# Tuning a minibinder against SUMO, one mutant at a time

The target is small ubiquitin-related modifier (SUMO) from Ecdysozoa: MSESKDETEYIKLKVVGQDSNEIHFRVKMSTQMGKLKKSYSERVGVPLSSLRFLFDGRRINDDETPKALEMEQDDVIEVYQEQSGGNEDSSSSPLPLEAIRRWDL

The starting design is an 86-residue minibinder: PPENVLELVARRNPDGSIVYALILGARLARSPRVRALLERFAEGDAILPYDRNGHPFALVADGATREEVEALGERVPAAFREELAQ

Predicted starting complex, target first:
């Protein structure tokens, strides 16, 4: 019995960077992968243009979906540096976070 | 952040846009009721990052206004207290 795989189902994807960081995302099968790529970029604070996302060795395009890529629960996406720059890949210098409000619980 | 702390933060991207996020201390991140609250919000446009143990550690609210993310943050204390009262 196959599980329901229509566009409204969620799956968990594992996004693994070169430094062994691993961030998981729950996405719908219809989610445009550009949203995941942007969320990762903003989470790690590195410009999206400096990153390349691969699934099964293929570059993931922004308009593709987990459904179109035939992704399943716990599939892995690998993240690499774009090779266009020399050392200016200052991806080691994340953009700063500004604290605005705090709740102590 | 400390384990019982929730922070609202902002990041200014190079293109001038601002992204708001809630950053969760570890005890909040482990709370199933807090997780459920955040996941209901994420069924909109937000996508939650999780650590390798399946605990959410931040909510990045791309496209959300500061007011929307702050309103969500105001609901976290009640969800956390319900978890403690079990």
């Amino acid at each position: 019995m196959s599980e329901s795989k229509d566009e409204t189902e969620y799956i968990k994807l594992k996004v693994v960077g070169q430094d062994s960081n691993e961030i998981h995302f729950r996405v719908k099968m219809s989610t445009q992968m550009g949203k995941l790529k942007k969320s990762y970029s903003e989470r790690v604070g590195v410009p999206l243009s400096s990153l390349r996302f691969l699934f099964d060795g293929r570059r993931i395009n922004d308009d593709e979906t987990p459904k179109a890529l035939e992704m399943e629960q716990d599939d892995v996406i690998e993240v690499y540096q774009e090779q266009s720059g020399g050392n200016e890949d200052s991806s080691s210098s994340p953009l700063p976070l500004e604290a605005i409000r705090r709740w102590d619980l | 952040p400390p384990e019982n702390v929730l922070e609202l933060v902002a990041r200014r991207n190079p293109d001038g846009s601002i992204v708001y996020a809630l950053i969760l201390g570890a005890r909040l991140a482990r709370s199933p009721r807090v997780r459920a609250l955040l996941e209901r919000f994420a069924e909109g446009d937000a996508i939650l990052p999780y650590d390798r143990n399946g605990h959410p550690f931040a909510l990045v609210a791309d496209g959300a206004t500061r007011e929307e993310v702050e309103a969500l943050g105001e609901r976290v204390p009640a969800a956390f207290r319900e978890e403690l009262a079990q």

The site spans a target strand around H24 and R26, a helix running from K35 to R43, and the C-terminal stretch from L95 to L105. All structures and outcomes here are model predictions, untested by experiment.

Every substitution is in the binder. Each mutant is built on the running best and replaces it only if it comes out ahead.

## 1. N4->V and L8->E

Let's talk about N4->V and L8->E. N4 makes a backbone hydrogen bond with target L105, while L8 pairs its backbone with target I100 and R101 and packs against both, plus W103. The combination is predicted to hurt binding, and no reliable complex emerges. A carboxylate may sit badly in L8's largely greasy surroundings, though N4->V could share the blame.

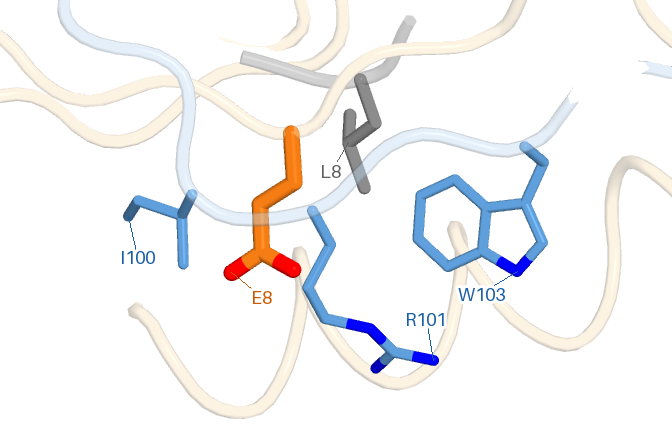
L8->E beside target I100, R101 and W103, with the old side chain gray, the new one orange and target residues blue. Throughout, dashed lines are the polar contacts of just the one model drawn; the discussion ignores those that don't recur across predictions.

## 2. L6->E

L6 hydrogen-bonds to target W103 through its backbone and rests its side chain against it. With glutamate here, predicted binding appears sharply diminished, and the model cannot place the binder with confidence. The indole ring probably needs a nonpolar neighbor, and burying a charge beside it would be costly.

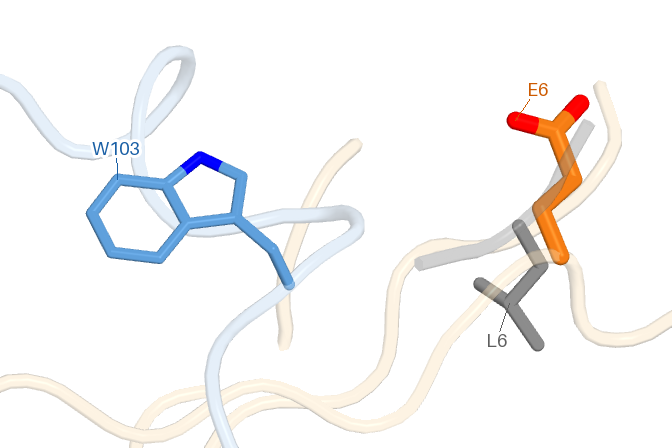
L6->E beside target W103.

## 3. V19->I and E74->F

V19 grazes target E42, and E74 forms a salt bridge with target R101 while leaning on W103. Against the running best, this mutant is predicted to be a much poorer binder, with no dependable docking. Phenylalanine cannot replace the salt bridge, a plausible cause, although the two substitutions aren't separated.

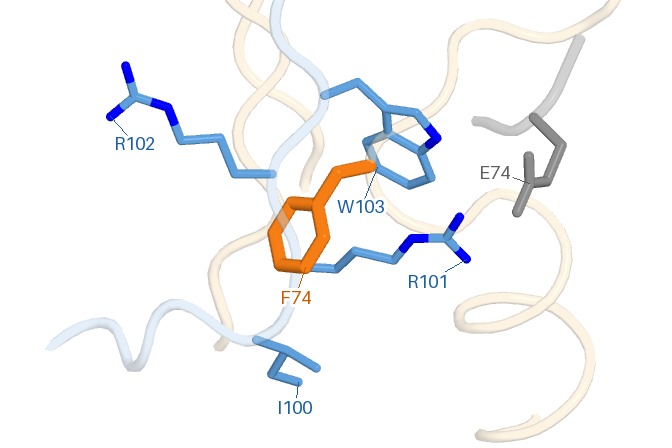
E74->F near target I100, R101, R102 and W103, with the mutant laid onto the earlier design's pose.

## 4. L28->E

Next comes L28->E, in the binder's first helix, where leucine packs against target L105. It is expected to hurt binding, and the binder's placement becomes uncertain. Putting a charge into a leucine-to-leucine contact likely spoils a small hydrophobic patch.

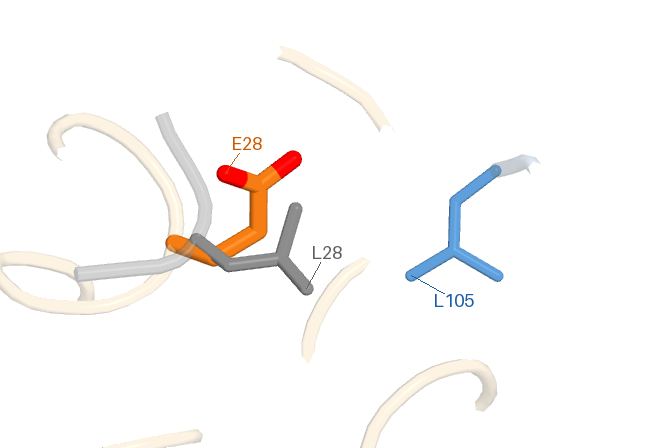
L28->E near target L105, with the mutant laid onto the earlier design's pose.

## 5. R52->Y and P77->F

R52, in a loop, brushes target E22 and H24, while P77, in the third helix, contacts target L105. With both substitutions, modelled binding appears essentially unaffected.

Y52 skims target N21, and F77 reaches target W103, D104 and L105. Binder E39 gains a salt bridge with target R26, but binder N4 and L28 lose hold of L105. Gains and losses may simply cancel.

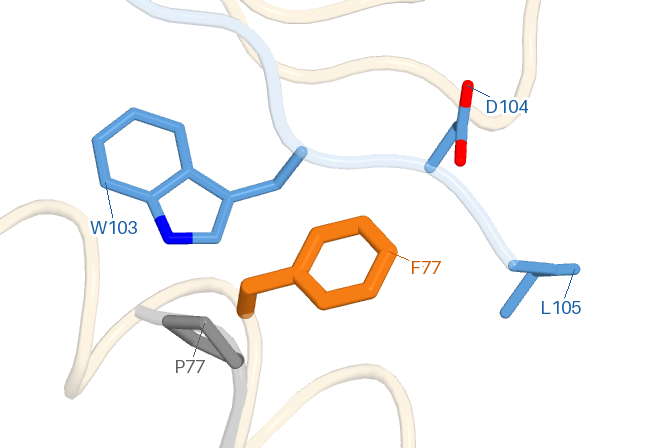
P77->F beside target W103, D104 and L105.

## 6. L6->I and D51->P

L6 lies against target W103, and D51 only just reaches target H24. The mutant is predicted to bind more weakly than the running best, and it yields no trustworthy pose. Isoleucine branches close to the backbone and may fit the tryptophan poorly, or proline may distort the loop at 51.

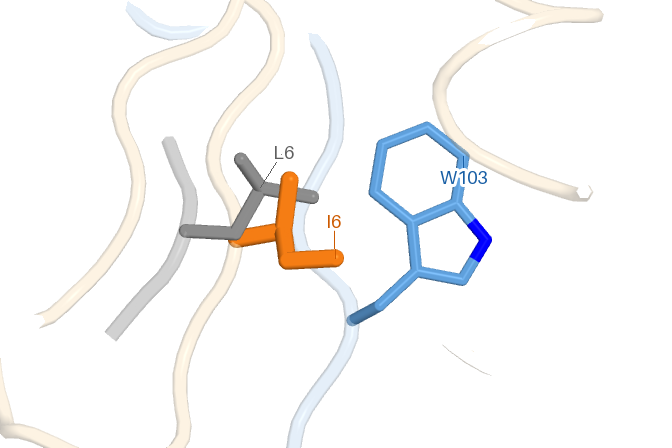
L6->I beside target W103.

## 7. F57->W

Consider F57->W, on the fourth strand, where phenylalanine touches target I23 and R43. It makes little difference to predicted binding. Tryptophan keeps the R43 contact but gives up I23, so the larger ring seems tolerated without adding anything.

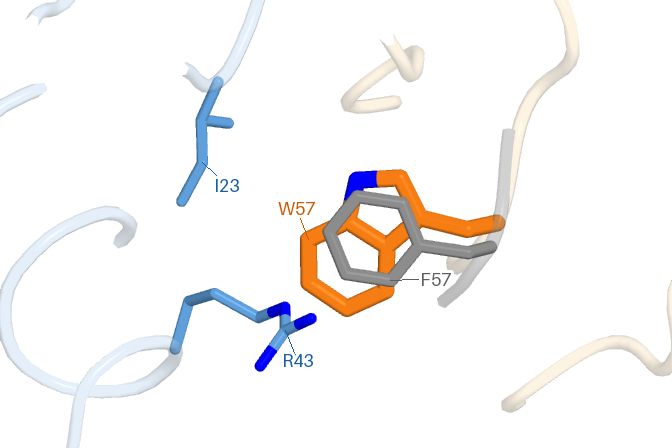
F57->W beside target I23 and R43.

## 8. L48->M and R66->Y

L48 makes glancing contact with target H24, F25 and R26, as R66 does with target I100. In this mutant, computed binding appears diminished, and no convincing complex forms. Such light contacts don't explain the loss.

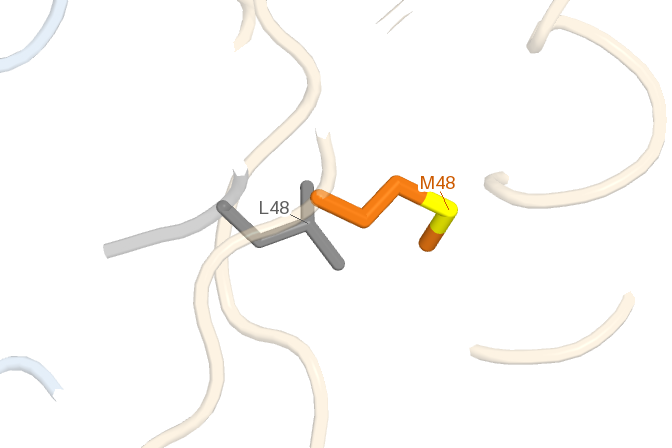
L48->M, with no target residue close enough to draw.

## 9. V9->P

V9 sits in the first strand, against target L97. Proline is predicted to leave a poorer binder, one the model cannot dock reliably. It lacks an amide hydrogen and restricts the backbone, so it probably disrupts the strand whose neighboring residues pair with the target.

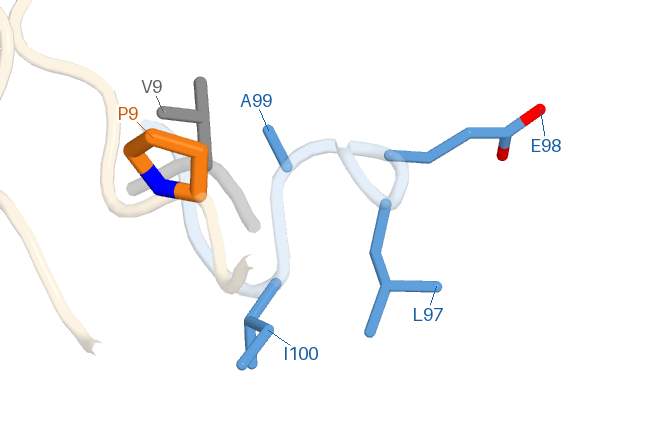
V9->P near target L97, E98, A99 and I100.

## 10. L6->Y and A10->R

Now take L6->Y and A10->R. L6 contacts target W103, while A10 pairs its backbone with target E98 and touches I100. Together, the substitutions hardly change predicted binding.

Both backbone pairings survive. Y6 covers target W103 and L105, and R10 adds a salt bridge with E98. An aromatic ring seems acceptable at position 6, but the extra contacts bring no net gain.

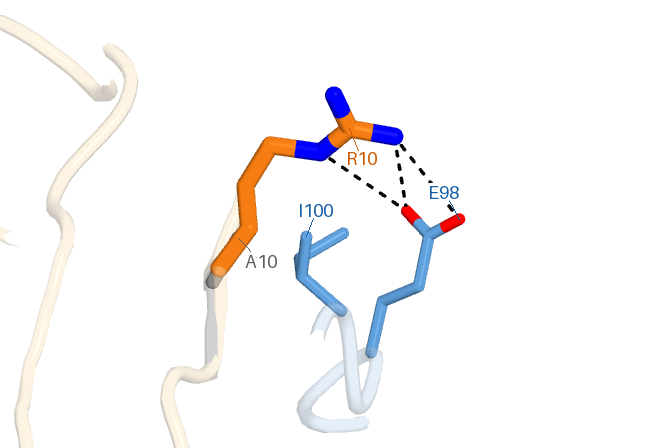
A10->R beside target E98 and I100, with the old binder laid onto the new pose.

## 11. N4->A and L6->M

N4 and L6 form backbone hydrogen bonds with target L105 and W103, respectively, and L6 also packs on that tryptophan. Modelled binding appears about the same with this pair.

Both bonds persist, A4 settles against L105, and M6 stays on W103. Flexible, nonpolar methionine looks like a fair stand-in for leucine, and position 4 apparently doesn't need asparagine's side chain.

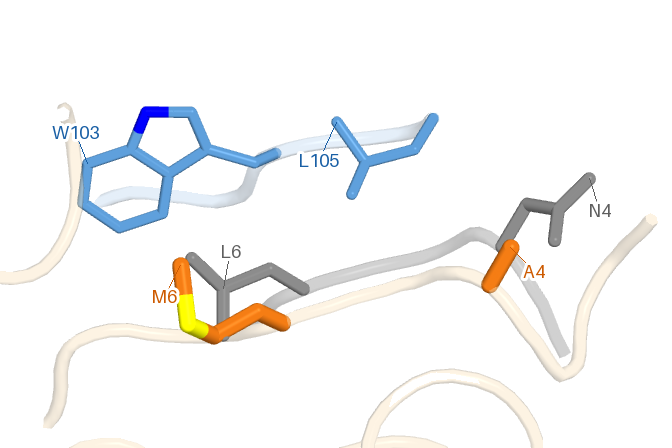
L6->M and N4->A beside target W103 and L105.

## 12. A21->S

A21, in the second strand, has no lasting contact with the target. Serine is predicted to make a better binder, and this mutant becomes the running best.

S21 makes no steady contact either. Elsewhere, binder R11 gains a salt bridge with target E42, and binder I47 picks up target L36 and S39. The effect is presumably indirect, perhaps a shift in how the binder's sheet sits.

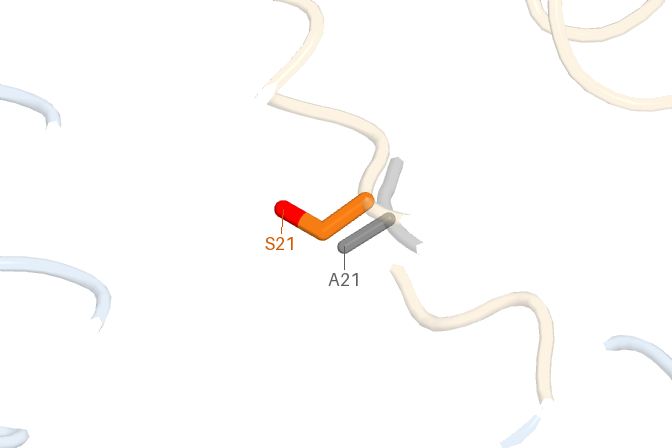
A21->S, with no target residue close enough to draw.

## 13. A10->K and D51->N

Let's turn to A10->K and D51->N. A10 pairs with target E98 and touches I100, and D51 grazes target H24. The pair is expected to hurt binding.

K10 keeps those contacts and adds a salt bridge with E98, while N51 still skims H24. However, binder R11, I47 and V60 lose contacts with target L95, S39 and E42, respectively. As with arginine earlier, a new salt bridge here doesn't ensure a gain, perhaps because water competes for exposed charges.

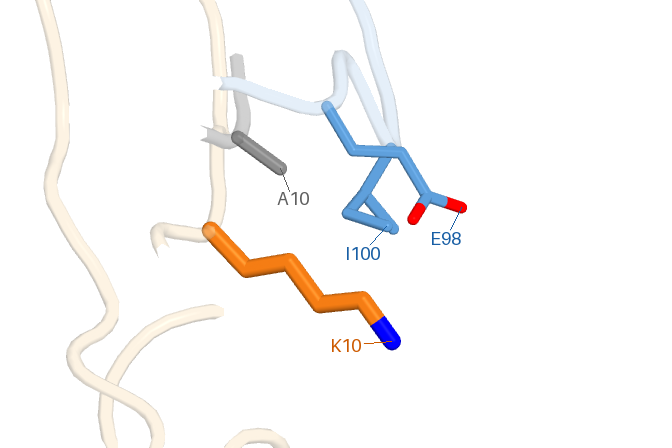
A10->K beside target E98 and I100.

## 14. P2->I and A10->G

P2 brushes target R102, and A10's methyl group meets target I100. With both replaced, predicted binding appears diminished.

I2 finds no stable partner. G10 retains the backbone bond to target E98 but loses I100, which binder Y20 now touches. Glycine may loosen the strand as well as removing packing, though P2->I could also contribute.

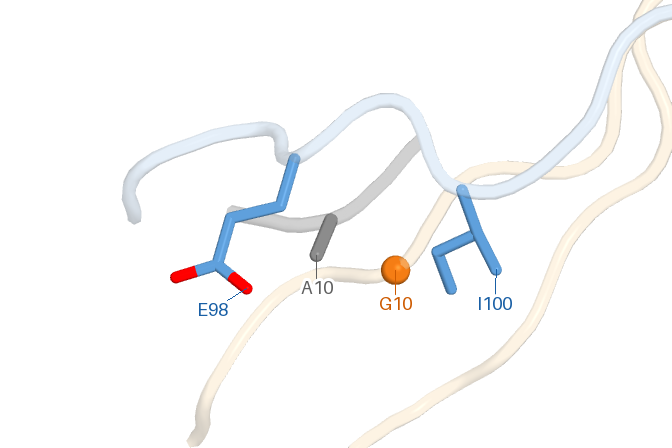
A10->G beside target E98 and I100.

## 15. D51->E and E70->D

D51 lightly touches target H24, while E70 lies against target R101 and W103 and forms a salt bridge with the arginine. The mutant is predicted to be a far poorer binder, with no well-defined pose.

Both charges are preserved, so geometry is the suspect. Aspartate may be too short to reach R101, and it suits helices less well. Yet all three mutants altering D51 have fared worse, so that position may matter too.

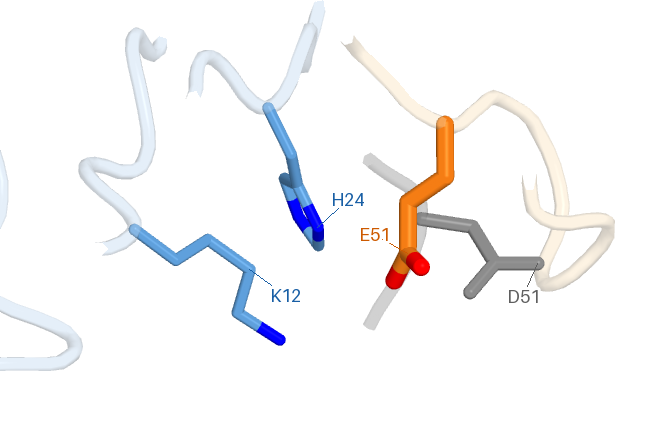
D51->E near target K12 and H24.

## 16. P77->A and F80->Y

Here are P77->A and F80->Y, both in the third helix. In the running best, P77 contacts target W103 and L105, and F80 contacts L105. The pair is predicted to help binding greatly, and both substitutions carry forward.

A77 and Y80 keep the same partners. Farther away, binder E39 and G44 gain hydrogen bonds involving the backbone with target R26 and K28, while binder I47 lets go of target L36 and S39. Removing proline may let the helix settle, but neither substitution is tested alone.

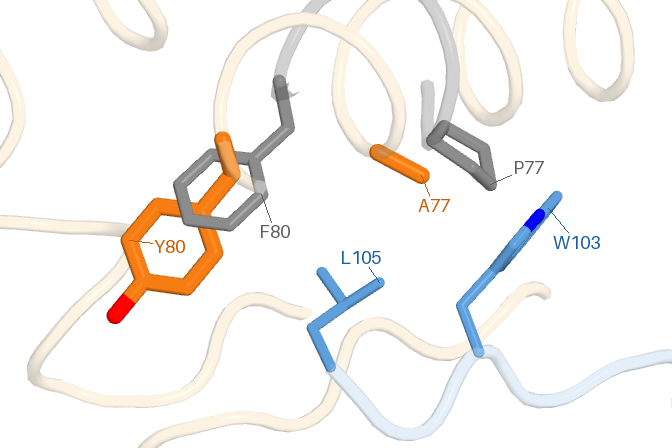
P77->A and F80->Y beside target W103 and L105.

## 17. L48->I and P49->M

In the third strand, L48 now pairs with and packs against target R26, and P49 touches target F25. With these substitutions, modelled binding appears enhanced, giving a new running best.

I48 preserves the R26 contacts, while M49 spans target I23, F25, S39 and R43. Methionine plausibly fills the groove between the target's strand and helix, and isoleucine favors strand geometry, so either may help.

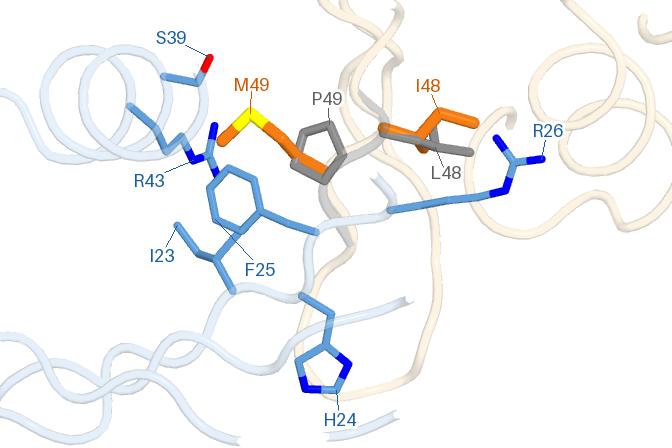
P49->M and L48->I among target I23, H24, F25, R26, S39 and R43.

## 18. E7->L and Y80->F

E7 skims target R101, R102 and W103, and Y80 rests on target L105. This mutant is predicted to bind about as well as the running best, which stays in place.

L7 packs against R102, and F80 keeps L105. The tyrosine hydroxyl seems dispensable, hinting that P77->A drives the earlier gain, although E7->L could be masking a loss.

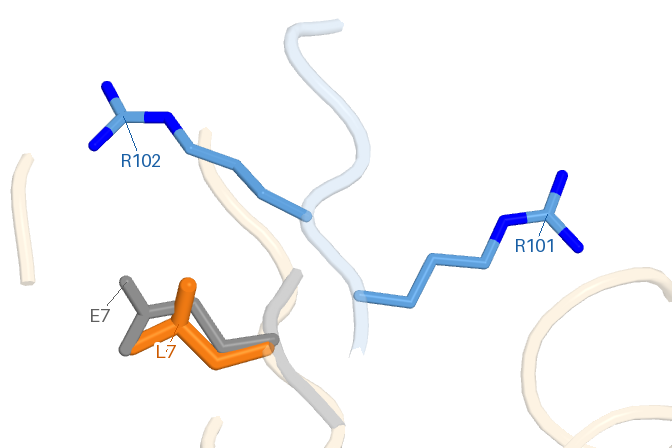
E7->L beside target R101 and R102.

## What this target wants

The overall best is mutant 17: PPENVLELVARRNPDGSIVYSLILGARLARSPRVRALLERFAEGDAIIMYDRNGHPFALVADGATREEVEALGERVAAAYREELAQ

It carries A21->S, L48->I, P49->M, P77->A and F80->Y. It is predicted to bind far better than the starting design, with a confidently modelled interface.

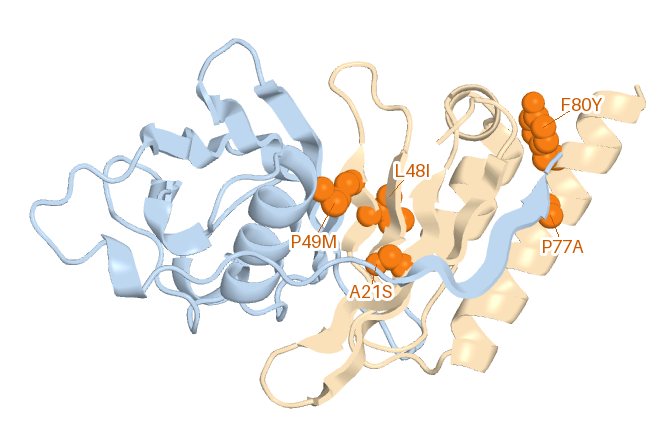
The final complex, with the target pale blue, the binder pale orange and side chains that differ from the start as orange spheres.

The predictions favor a binder that pairs strands with two parts of the target. Binder positions 4, 6, 8 and 10 follow the backbone of target E98 to L105. They favor leucine at 6, where methionine and tyrosine seem tolerated, leucine at 8, and alanine at 10. Binder L28, A77 and an aromatic residue at 80 surround target L105, while glutamates at 70 and 74 hold target R101.

Binder I48 and Y50 pair with target R26 and H24. Around them, the models favor hydrophobic side chains at 47, 49 and 57, with long, flexible methionine reaching between strand and helix. Serine at 21 appears to help indirectly.

The predictions argue against acidic residues at the nonpolar contacts of positions 6 and 28, and against proline in the first strand. With less certainty, because these changes come in pairs, they also disfavor glutamate at 8, isoleucine at 6, glycine at 10, replacing D51, and shortening or removing the glutamates facing target R101.